Biochemist: This site mixes exposed charges of both signs with small hydrophobic patches, so a binder has to cover the greasy parts without stranding a charge. The target is a DUF6593 domain-containing protein from Dichomitus squalens, and the binder is a nanobody, numbered sequentially rather than by an antibody scheme.

The target sequence is: MSQQPRATLVLSPDDPSNTTIYDAADGTAVYTVSTQRRWNGTTTYIVNVHGAVVAALQERYLVSDRLILGRDPPMPLHEWLRINIANISVNMNASFKDESGRKYKWKGNVVGHRGALELFTKDDEYTEPIARLDRSHPQGVSGAQSGSSTEHQHRPRPATLSLTLRALEIRDSVVTSLLVLEKQRRKDRQALQASPENPTEVYRWGS

The starting nanobody is: DVQLVESGGGLVQPGGSLRLSCAASESQKSSSRGAWYRQGPGEQRELVAVITDYDRGHYADSVKGRFTISRDNAKNMVYLLMSNLRPEDTAVYYCNRLDEGPWGQGTQVTVSS

Structure prediction before any mutation:
Amino acid sequence: MSQQPRATLVLSPDDPSNTTIYDAADGTAVYTVSTQRRWNGTTTYIVNVHGAVVAALQERYLVSDRLILGRDPPMPLHEWLRINIANISVNMNASFKDESGRKYKWKGNVVGHRGALELFTKDDEYTEPIARLDRSHPQGVSGAQSGSSTEHQHRPRPATLSLTLRALEIRDSVVTSLLVLEKQRRKDRQALQASPENPTEVYRWGS
Amino acid sequence: DVQLVESGGGLVQPGGSLRLSCAASESQKSSSRGAWYRQGPGEQRELVAVITDYDRGHYADSVKGRFTISRDNAKNMVYLLMSNLRPEDTAVYYCNRLDEGPWGQGTQVTVSS
Repeated sequence: MSQQPRATLVLSPDDPSNTTIYDAADGTAVYTVSTQRRWNGTTTYIVNVHGAVVAALQERYLVSDRLILGRDPPMPLHEWLRINIANISVNMNASFKDESGRKYKWKGNVVGHRGALELFTKDDEYTEPIARLDRSHPQGVSGAQSGSSTEHQHRPRPATLSLTLRALEIRDSVVTSLLVLEKQRRKDRQALQASPENPTEVYRWGS
Repeated sequence: DVQLVESGGGLVQPGGSLRLSCAASESQKSSSRGAWYRQGPGEQRELVAVITDYDRGHYADSVKGRFTISRDNAKNMVYLLMSNLRPEDTAVYYCNRLDEGPWGQGTQVTVSS
């Protein structure tokens, strides 16, 4: 990421349906994410520190998903976030607009495997990322920790979201679009019986 | 709807200080964030500072270490304290509370010897 990050958020646990999002600098919560079961689906809520619902995602078995942004009326999810289907070996694109109509695009930037997700804006023709998700690493990633002095380096690395100043301007939309995108990516990988390179996706836990 | 009014601009010499204020016309406490922008002559509006929850300030590289964003929720005010001002800081400064309406008229800051 060529611009300097201004903040780093930590997603713990690594579950886009039920997690708390913390500021890495001091561990304070900045969003709470929870999912409630409904008779024909679920609703996932993203709530800020003041108790306000930033977004709600309604996932239904028999009808299209709907998204509620702030206090706006529900809308079809695809009218806000257009998601290209991604799998473990291809680039992923998802796009949205902010309230001012400015355009953004998430890109997965990998060669044959999944890399980090990066957020771009139309402002510079999608050239420089304004945010970056680094996904969690399972404990015991072997190559890095075979050294002799590894007291505090055995911990699994949680998923982190690095934000530039530009991403902080629209932080609610960054977090909302990311959580929706990650939920969809995990569903797609699970349906394809995901590759052995990422064993946590085989069991739908620890993701 | 909430109206945002910028004030505190003026003419100042290099090295000087100013404090800009952003006042909401009505109390609306649901927003936890604010931002300051500036636009110099013939330039595009640029984001200068963002304040987030827990009163954390974040800054553009060009102003980091010299500017401080803050707020007083009891008074519905967001501030930008500008120190060690330089001629390149000359601009019209605008505030926005990130989820609030159209831009105000701004406040002119002129830094010249």

What kind of evidence is there?

Structural biologist: The structures and the effects of every change are computed predictions, not measurements. Each trial is compared with the parent sequence, meaning the best design up to that point.

Biochemist: What happens in the first trial, D53Q+Y59R, both in CDR2?

Structural biologist: Predicted binding is much weaker. Binder Asp53 starts out in a salt bridge with target Arg171, and the backbone of binder Tyr59 hydrogen-bonds to target Arg6. The variant has no reliable placement, so its contacts are unknown. Glutamine gives up the charge pairing, and the new arginine may repel that Arg6.

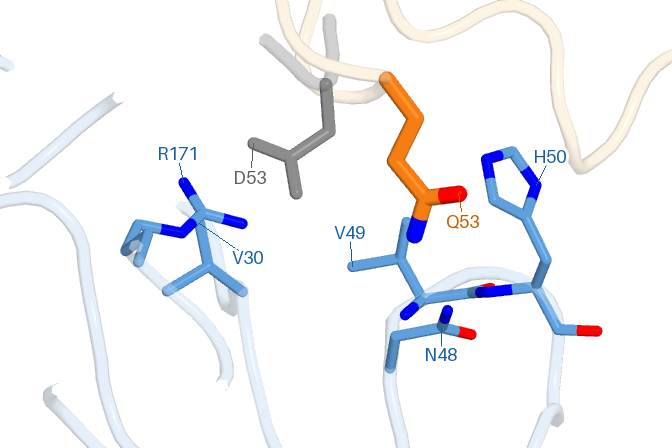
D53Q near target Val49, His50 and Arg171, with the old side chain gray, the new one orange and target residues blue. These views use one predicted model apiece and draw its polar contacts as dashes; the text goes by what most predictions agree on, which may be fewer bonds.

Biochemist: And S30R+S32R, in CDR1?

Structural biologist: Computed binding goes down sharply. Both serines only graze target His50, yet the variant fails to dock convincingly. The old contacts explain little, though two long, positive side chains may be hard to accommodate.

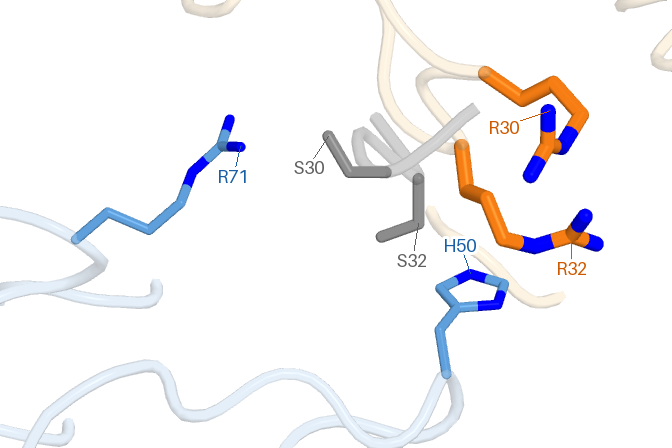
S30R+S32R beside target His50 and Arg71.

Biochemist: What about D53Q+R56K, in CDR2?

Structural biologist: The pair is predicted to weaken binding greatly, leaving no trustworthy pose. Binder Arg56 normally pairs with target Asp23 and Asp26 and hydrogen-bonds to target Thr28. Lysine keeps the charge, so I suspect the second removal of binder Asp53, although neither change is isolated.

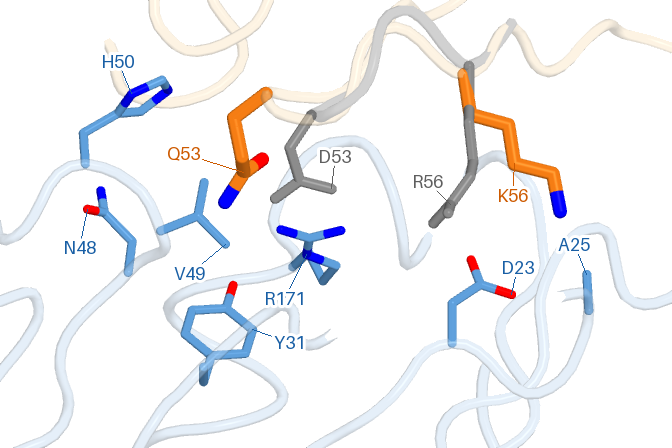
D53Q+R56K among target Asp23, Val49, His50 and Arg171.

Biochemist: How does D53Y+Y54L fare?

Structural biologist: Predicted binding is greatly reduced, and the placement is uncertain. Binder Tyr54, in CDR2, ordinarily lies against target Thr28 and Val49 and hydrogen-bonds to the backbone of target Ala29. Leucine cannot make that bond, while tyrosine at binder position 53 replaces a salt-bridging acid with a bulky ring.

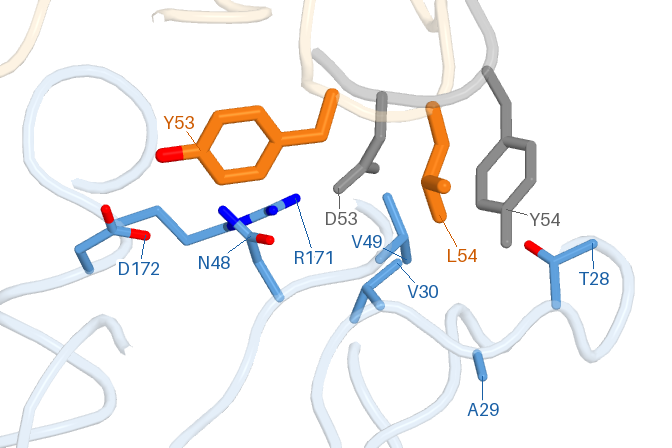
D53Y+Y54L near target Thr28, Val49 and Arg171.

Biochemist: Next is S31Q+H58Y, spanning CDR1 and CDR2.

Structural biologist: Predicted binding is stronger, and this becomes the parent sequence. Binder Ser31 has no steady contact, whereas Gln31 rests against target His50 and hydrogen-bonds to it through the backbone. Binder His58 touches only target Leu168; the larger Tyr58 also reaches the target's Arg6 and Ala7 and hydrogen-bonds to its Asp23. Either change could be responsible. The pose shifts too, moving the hydrogen bond of binder Tyr54 to target Asp23 and loosening the salt bridges of binder Arg56.

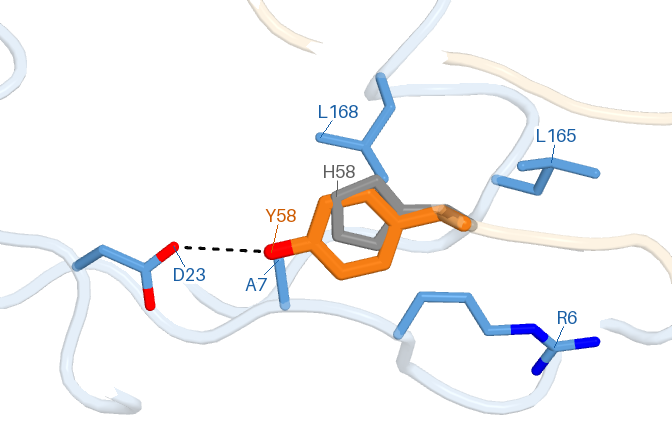
H58Y with target Arg6, Ala7, Asp23 and Leu168.

Biochemist: What does R56K+L98N do?

Structural biologist: Predicted binding is essentially unchanged, so the parent sequence stays. Binder Lys56 forms a salt bridge with target Asp23, which the arginine only brushes in this pose. In CDR3, binder Leu98 leans on target Glu169, while asparagine hardly reaches it. A small gain and a small loss may cancel.

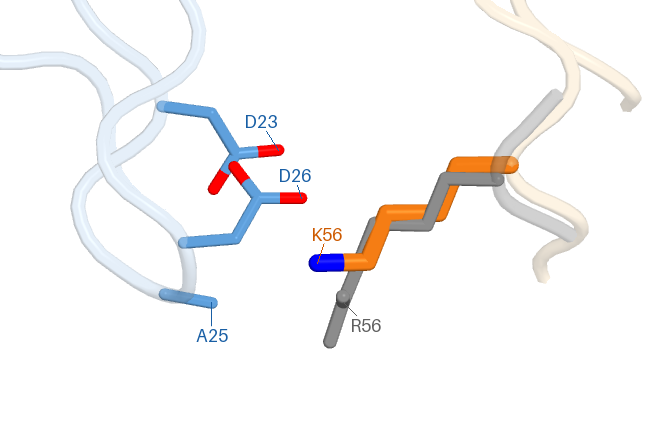
R56K beside target Asp23, Ala25 and Asp26.

Biochemist: And R56E+Y59R?

Structural biologist: These changes are predicted to weaken binding severely, and no dependable pose emerges. Glutamate probably brings a negative charge toward target Asp23 and Asp26. Arginine again replaces binder Tyr59, close to the target's positive Arg6, so repulsion is plausible at both positions.

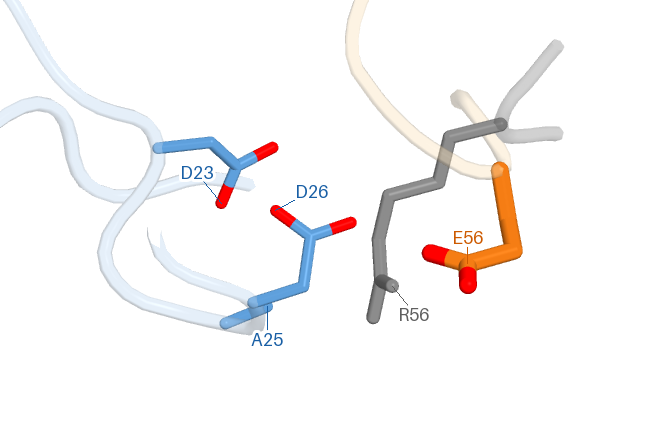
R56E near target Asp23, Ala25 and Asp26.

Biochemist: What comes of Y54R+D99G?

Structural biologist: Computed binding drops steeply, without a credible docked structure. Binder Tyr54 now covers the target's Asp23, Thr28 and Val30, a partly hydrophobic surface that may suit arginine poorly. In CDR3, binder Asp99 sits near target Glu99 and Asp172. Glycine removes that like charge but could make the loop floppier.

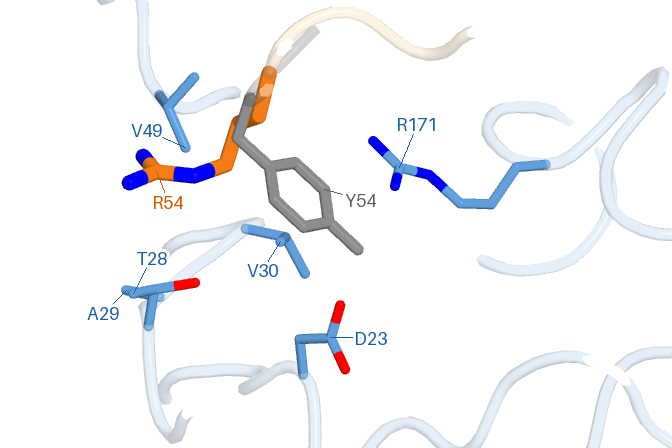
Y54R among target Asp23, Thr28, Val30 and Arg171.

Biochemist: How about V50G+Y59K, both in CDR2?

Structural biologist: Predicted binding is far weaker, and the nanobody finds no settled position. Binder Val50 rests on Leu165 in a target helix, and glycine has no side chain to fill that space. Lysine may also bring an unwelcome positive charge near target Arg6.

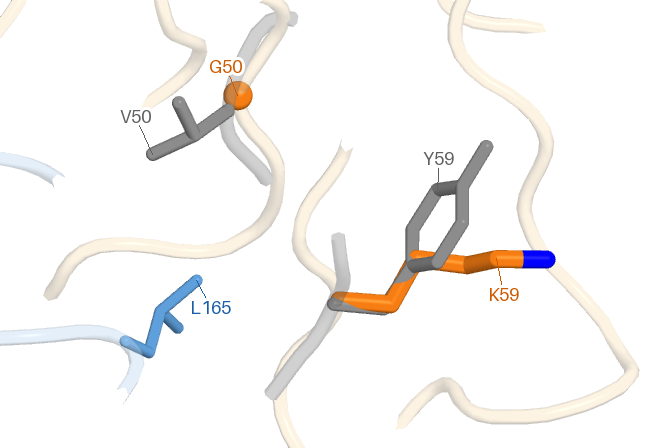
V50G+Y59K, with target Leu165 drawn.

Biochemist: Then there is Y54F+D99T.

Structural biologist: Predicted binding is improved, giving a new parent sequence. Binder Phe54 lacks the hydroxyl that bonds to target Asp23 and settles on target Thr28 and Val49. Binder Thr99 just grazes target Glu99, without the aspartate's like charge. Better hydrophobic matching and less repulsion are both plausible. As the pose shifts, the binder's framework Tyr37 and Leu47 reach target Arg102 and Arg166, respectively, while binder Tyr58 loses its bond to target Asp23.

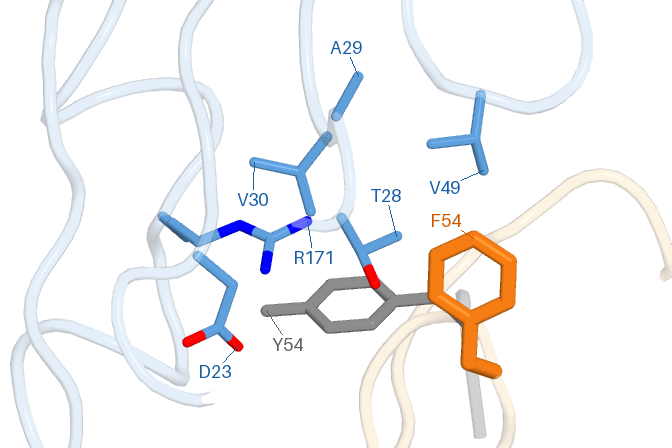
Y54F near target Asp23, Thr28 and Val49.

Biochemist: What follows from F54L+Y58N?

Structural biologist: Computed binding goes down a long way. Binder Leu54 keeps the phenylalanine's contacts with target Thr28 and Val49. Binder Asn58, however, retains only target Leu168, losing the tyrosine's reach to target Arg6 and Ala7. That makes the missing tyrosine ring the likelier cause.

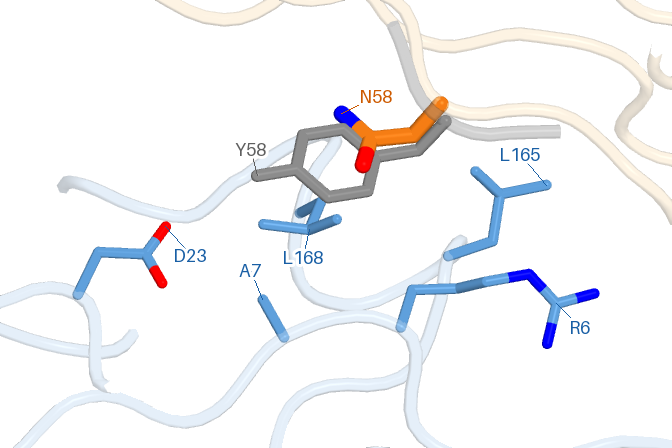
Y58N with target Arg6, Ala7 and Leu168.

Biochemist: And R56K+N96G?

Structural biologist: Predicted binding is heavily reduced, with no reliable pose. Binder Arg56 pairs with target Asp23 in this parent sequence, while binder Asn96, in CDR3, scarcely touches target Glu169. Lysine is tolerated in the earlier trial with L98N, so glycine may be unsettling CDR3, although the background differs too.

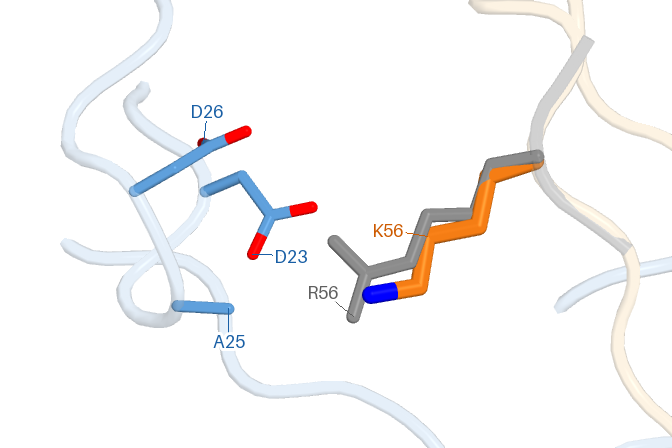
R56K next to target Asp23, Ala25 and Asp26.

Biochemist: What about N96V+T99D, both in CDR3?

Structural biologist: Predicted binding is weaker. Binder Val96 skims target Glu169 just as the asparagine does, and binder Asp99 loses the threonine's faint contact with target Glu99. Restoring an acid near an acidic surface may cost something, but the contacts don't establish that.

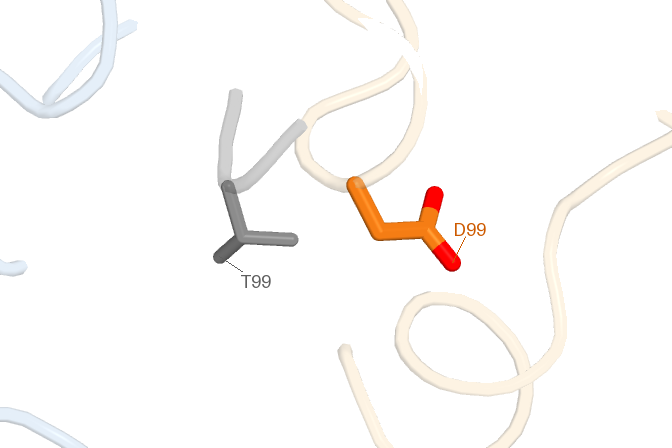
T99D, with no target residue close enough to be drawn.

Biochemist: How does F54V+T99Y turn out?

Structural biologist: It is predicted to weaken binding substantially. Binder Val54 still touches target Val49 but loses target Thr28, suggesting that it is too short to span the patch. Binder Tyr99, like the threonine, only brushes target Glu99, so its bulk adds no evident contact.

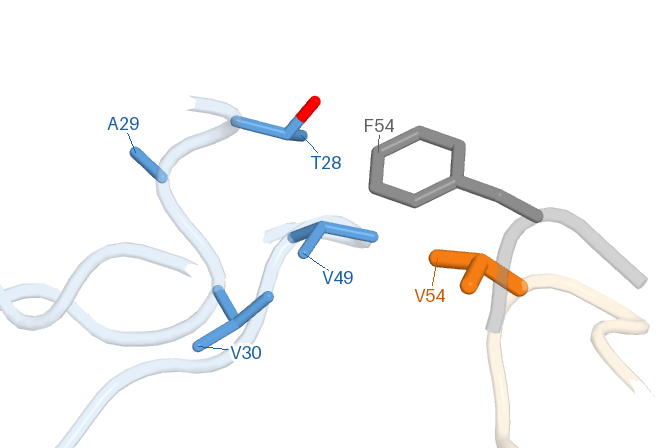
F54V near target Thr28, Val30 and Val49.

Biochemist: And R33T+F54L?

Structural biologist: Computed binding goes up, and this becomes the parent sequence. In CDR1, binder Arg33 pairs with target Asp172 but also crowds the like-charged target Arg171. Binder Thr33 still rests against that arginine, without the repulsion, and hydrogen-bonds to the backbone of target Leu168 and Glu169. Neighbouring binder Ser32 gains hydrogen bonds to target Asn48 and Asp172. Binder Leu54 preserves the contacts with target Thr28 and Val49, so threonine is the likelier source of the gain, though it is never tested alone.

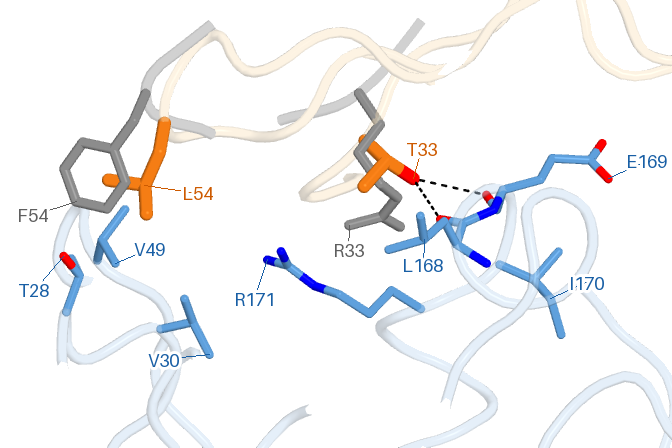
R33T+F54L among target Thr28, Val49, Leu168, Glu169 and Arg171.

Biochemist: What does R56Y+Y59F give?

Structural biologist: Predicted binding is much reduced, and the docking is unreliable. Binder Arg56 now bridges target Asp23 and Asp26, whose charges tyrosine cannot balance. Phenylalanine could in principle keep the backbone bond from binder Tyr59 to target Arg6, so the lost charge is my main suspect.

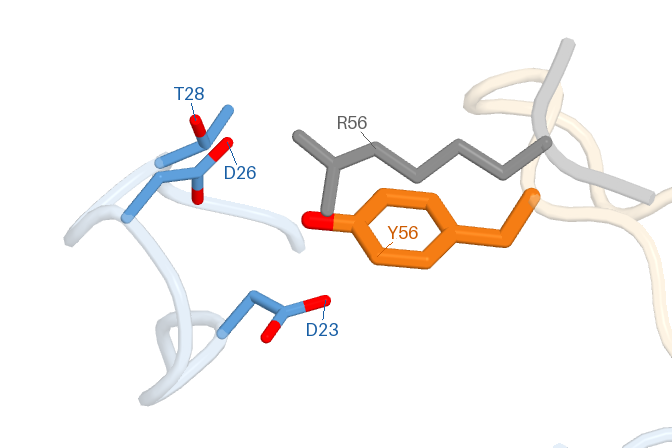
R56Y beside target Asp23, Asp26 and Thr28.

Biochemist: How about D53Y+Y58D?

Structural biologist: Computed binding falls sharply, with no convincing placement. The binder gives up both the acid that pairs with target Arg171 and the ring that covers target Arg6, Ala7 and Leu168. The new aspartate may also sit uncomfortably close to target Asp23.

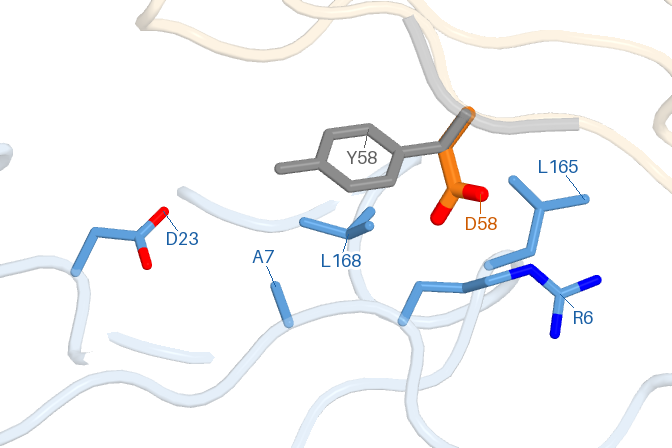
Y58D near target Arg6, Ala7, Asp23 and Leu168.

Biochemist: And R56L+R97G?

Structural biologist: Predicted binding is far weaker, and the pose is again uncertain. Leucine cannot pair with target Asp23 and Asp26. In CDR3, binder Arg97 forms a salt bridge with target Glu99 and hydrogen-bonds to the backbone of target Glu169, despite lying near target Arg102. Removing both arginines probably leaves two acidic regions without partners.

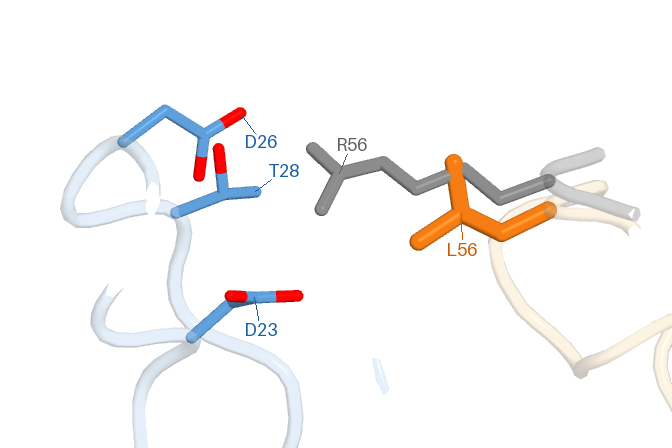
R56L with target Asp23, Asp26 and Thr28.

Biochemist: Which design is best overall?

Structural biologist: It is the parent sequence reached with R33T+F54L, which differs from the start by S31Q+R33T+Y54L+H58Y+D99T. Its predicted binding is much stronger than the starting nanobody's, and its interface is modelled with confidence.

Its sequence is: DVQLVESGGGLVQPGGSLRLSCAASESQKSQSTGAWYRQGPGEQRELVAVITDLDRGYYADSVKGRFTISRDNAKNMVYLLMSNLRPEDTAVYYCNRLTEGPWGQGTQVTVSS

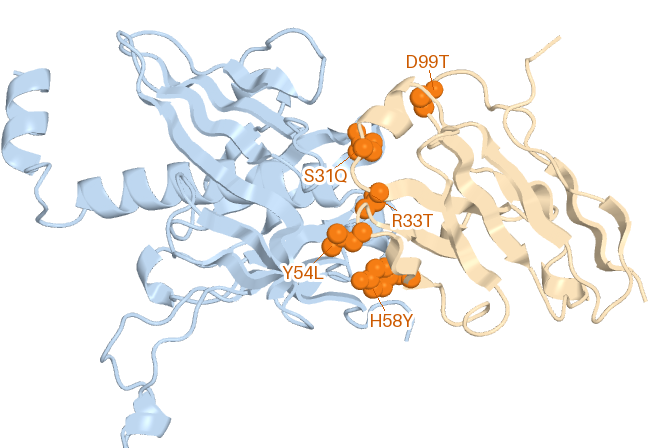
The final complex, with the target pale blue, the binder pale orange and side chains that differ from the start as orange spheres.

Biochemist: So what does this target want from a binder?

Structural biologist: With the caution that every trial changes two positions, the predictions favor matched charges around hydrophobic contacts. Binder Asp53 pairs with target Arg171, binder Arg56 with target Asp23 and Asp26, binder Arg97 with target Glu99, and the binder's framework Asp61 with target Arg6. Lysine can serve at binder position 56 in one background.

The binder's Tyr37, Leu47 and Val50 cover the target helix around Leu165 and Glu169. Binder position 58 favors tyrosine, spanning target Arg6, Ala7 and Leu168, and position 54 favors leucine or phenylalanine, long enough to reach both target Thr28 and Val49. Small hydroxyl side chains at binder positions 32 and 33 supply hydrogen bonds, and neutral threonine suits position 99.

The predictions argue against removing the binder's charges at 53, 56 or 97, shrinking its side chains at 50 or 58, or putting glycine into CDR3. They also disfavor positive residues at binder positions 30, 32, 54 and 59.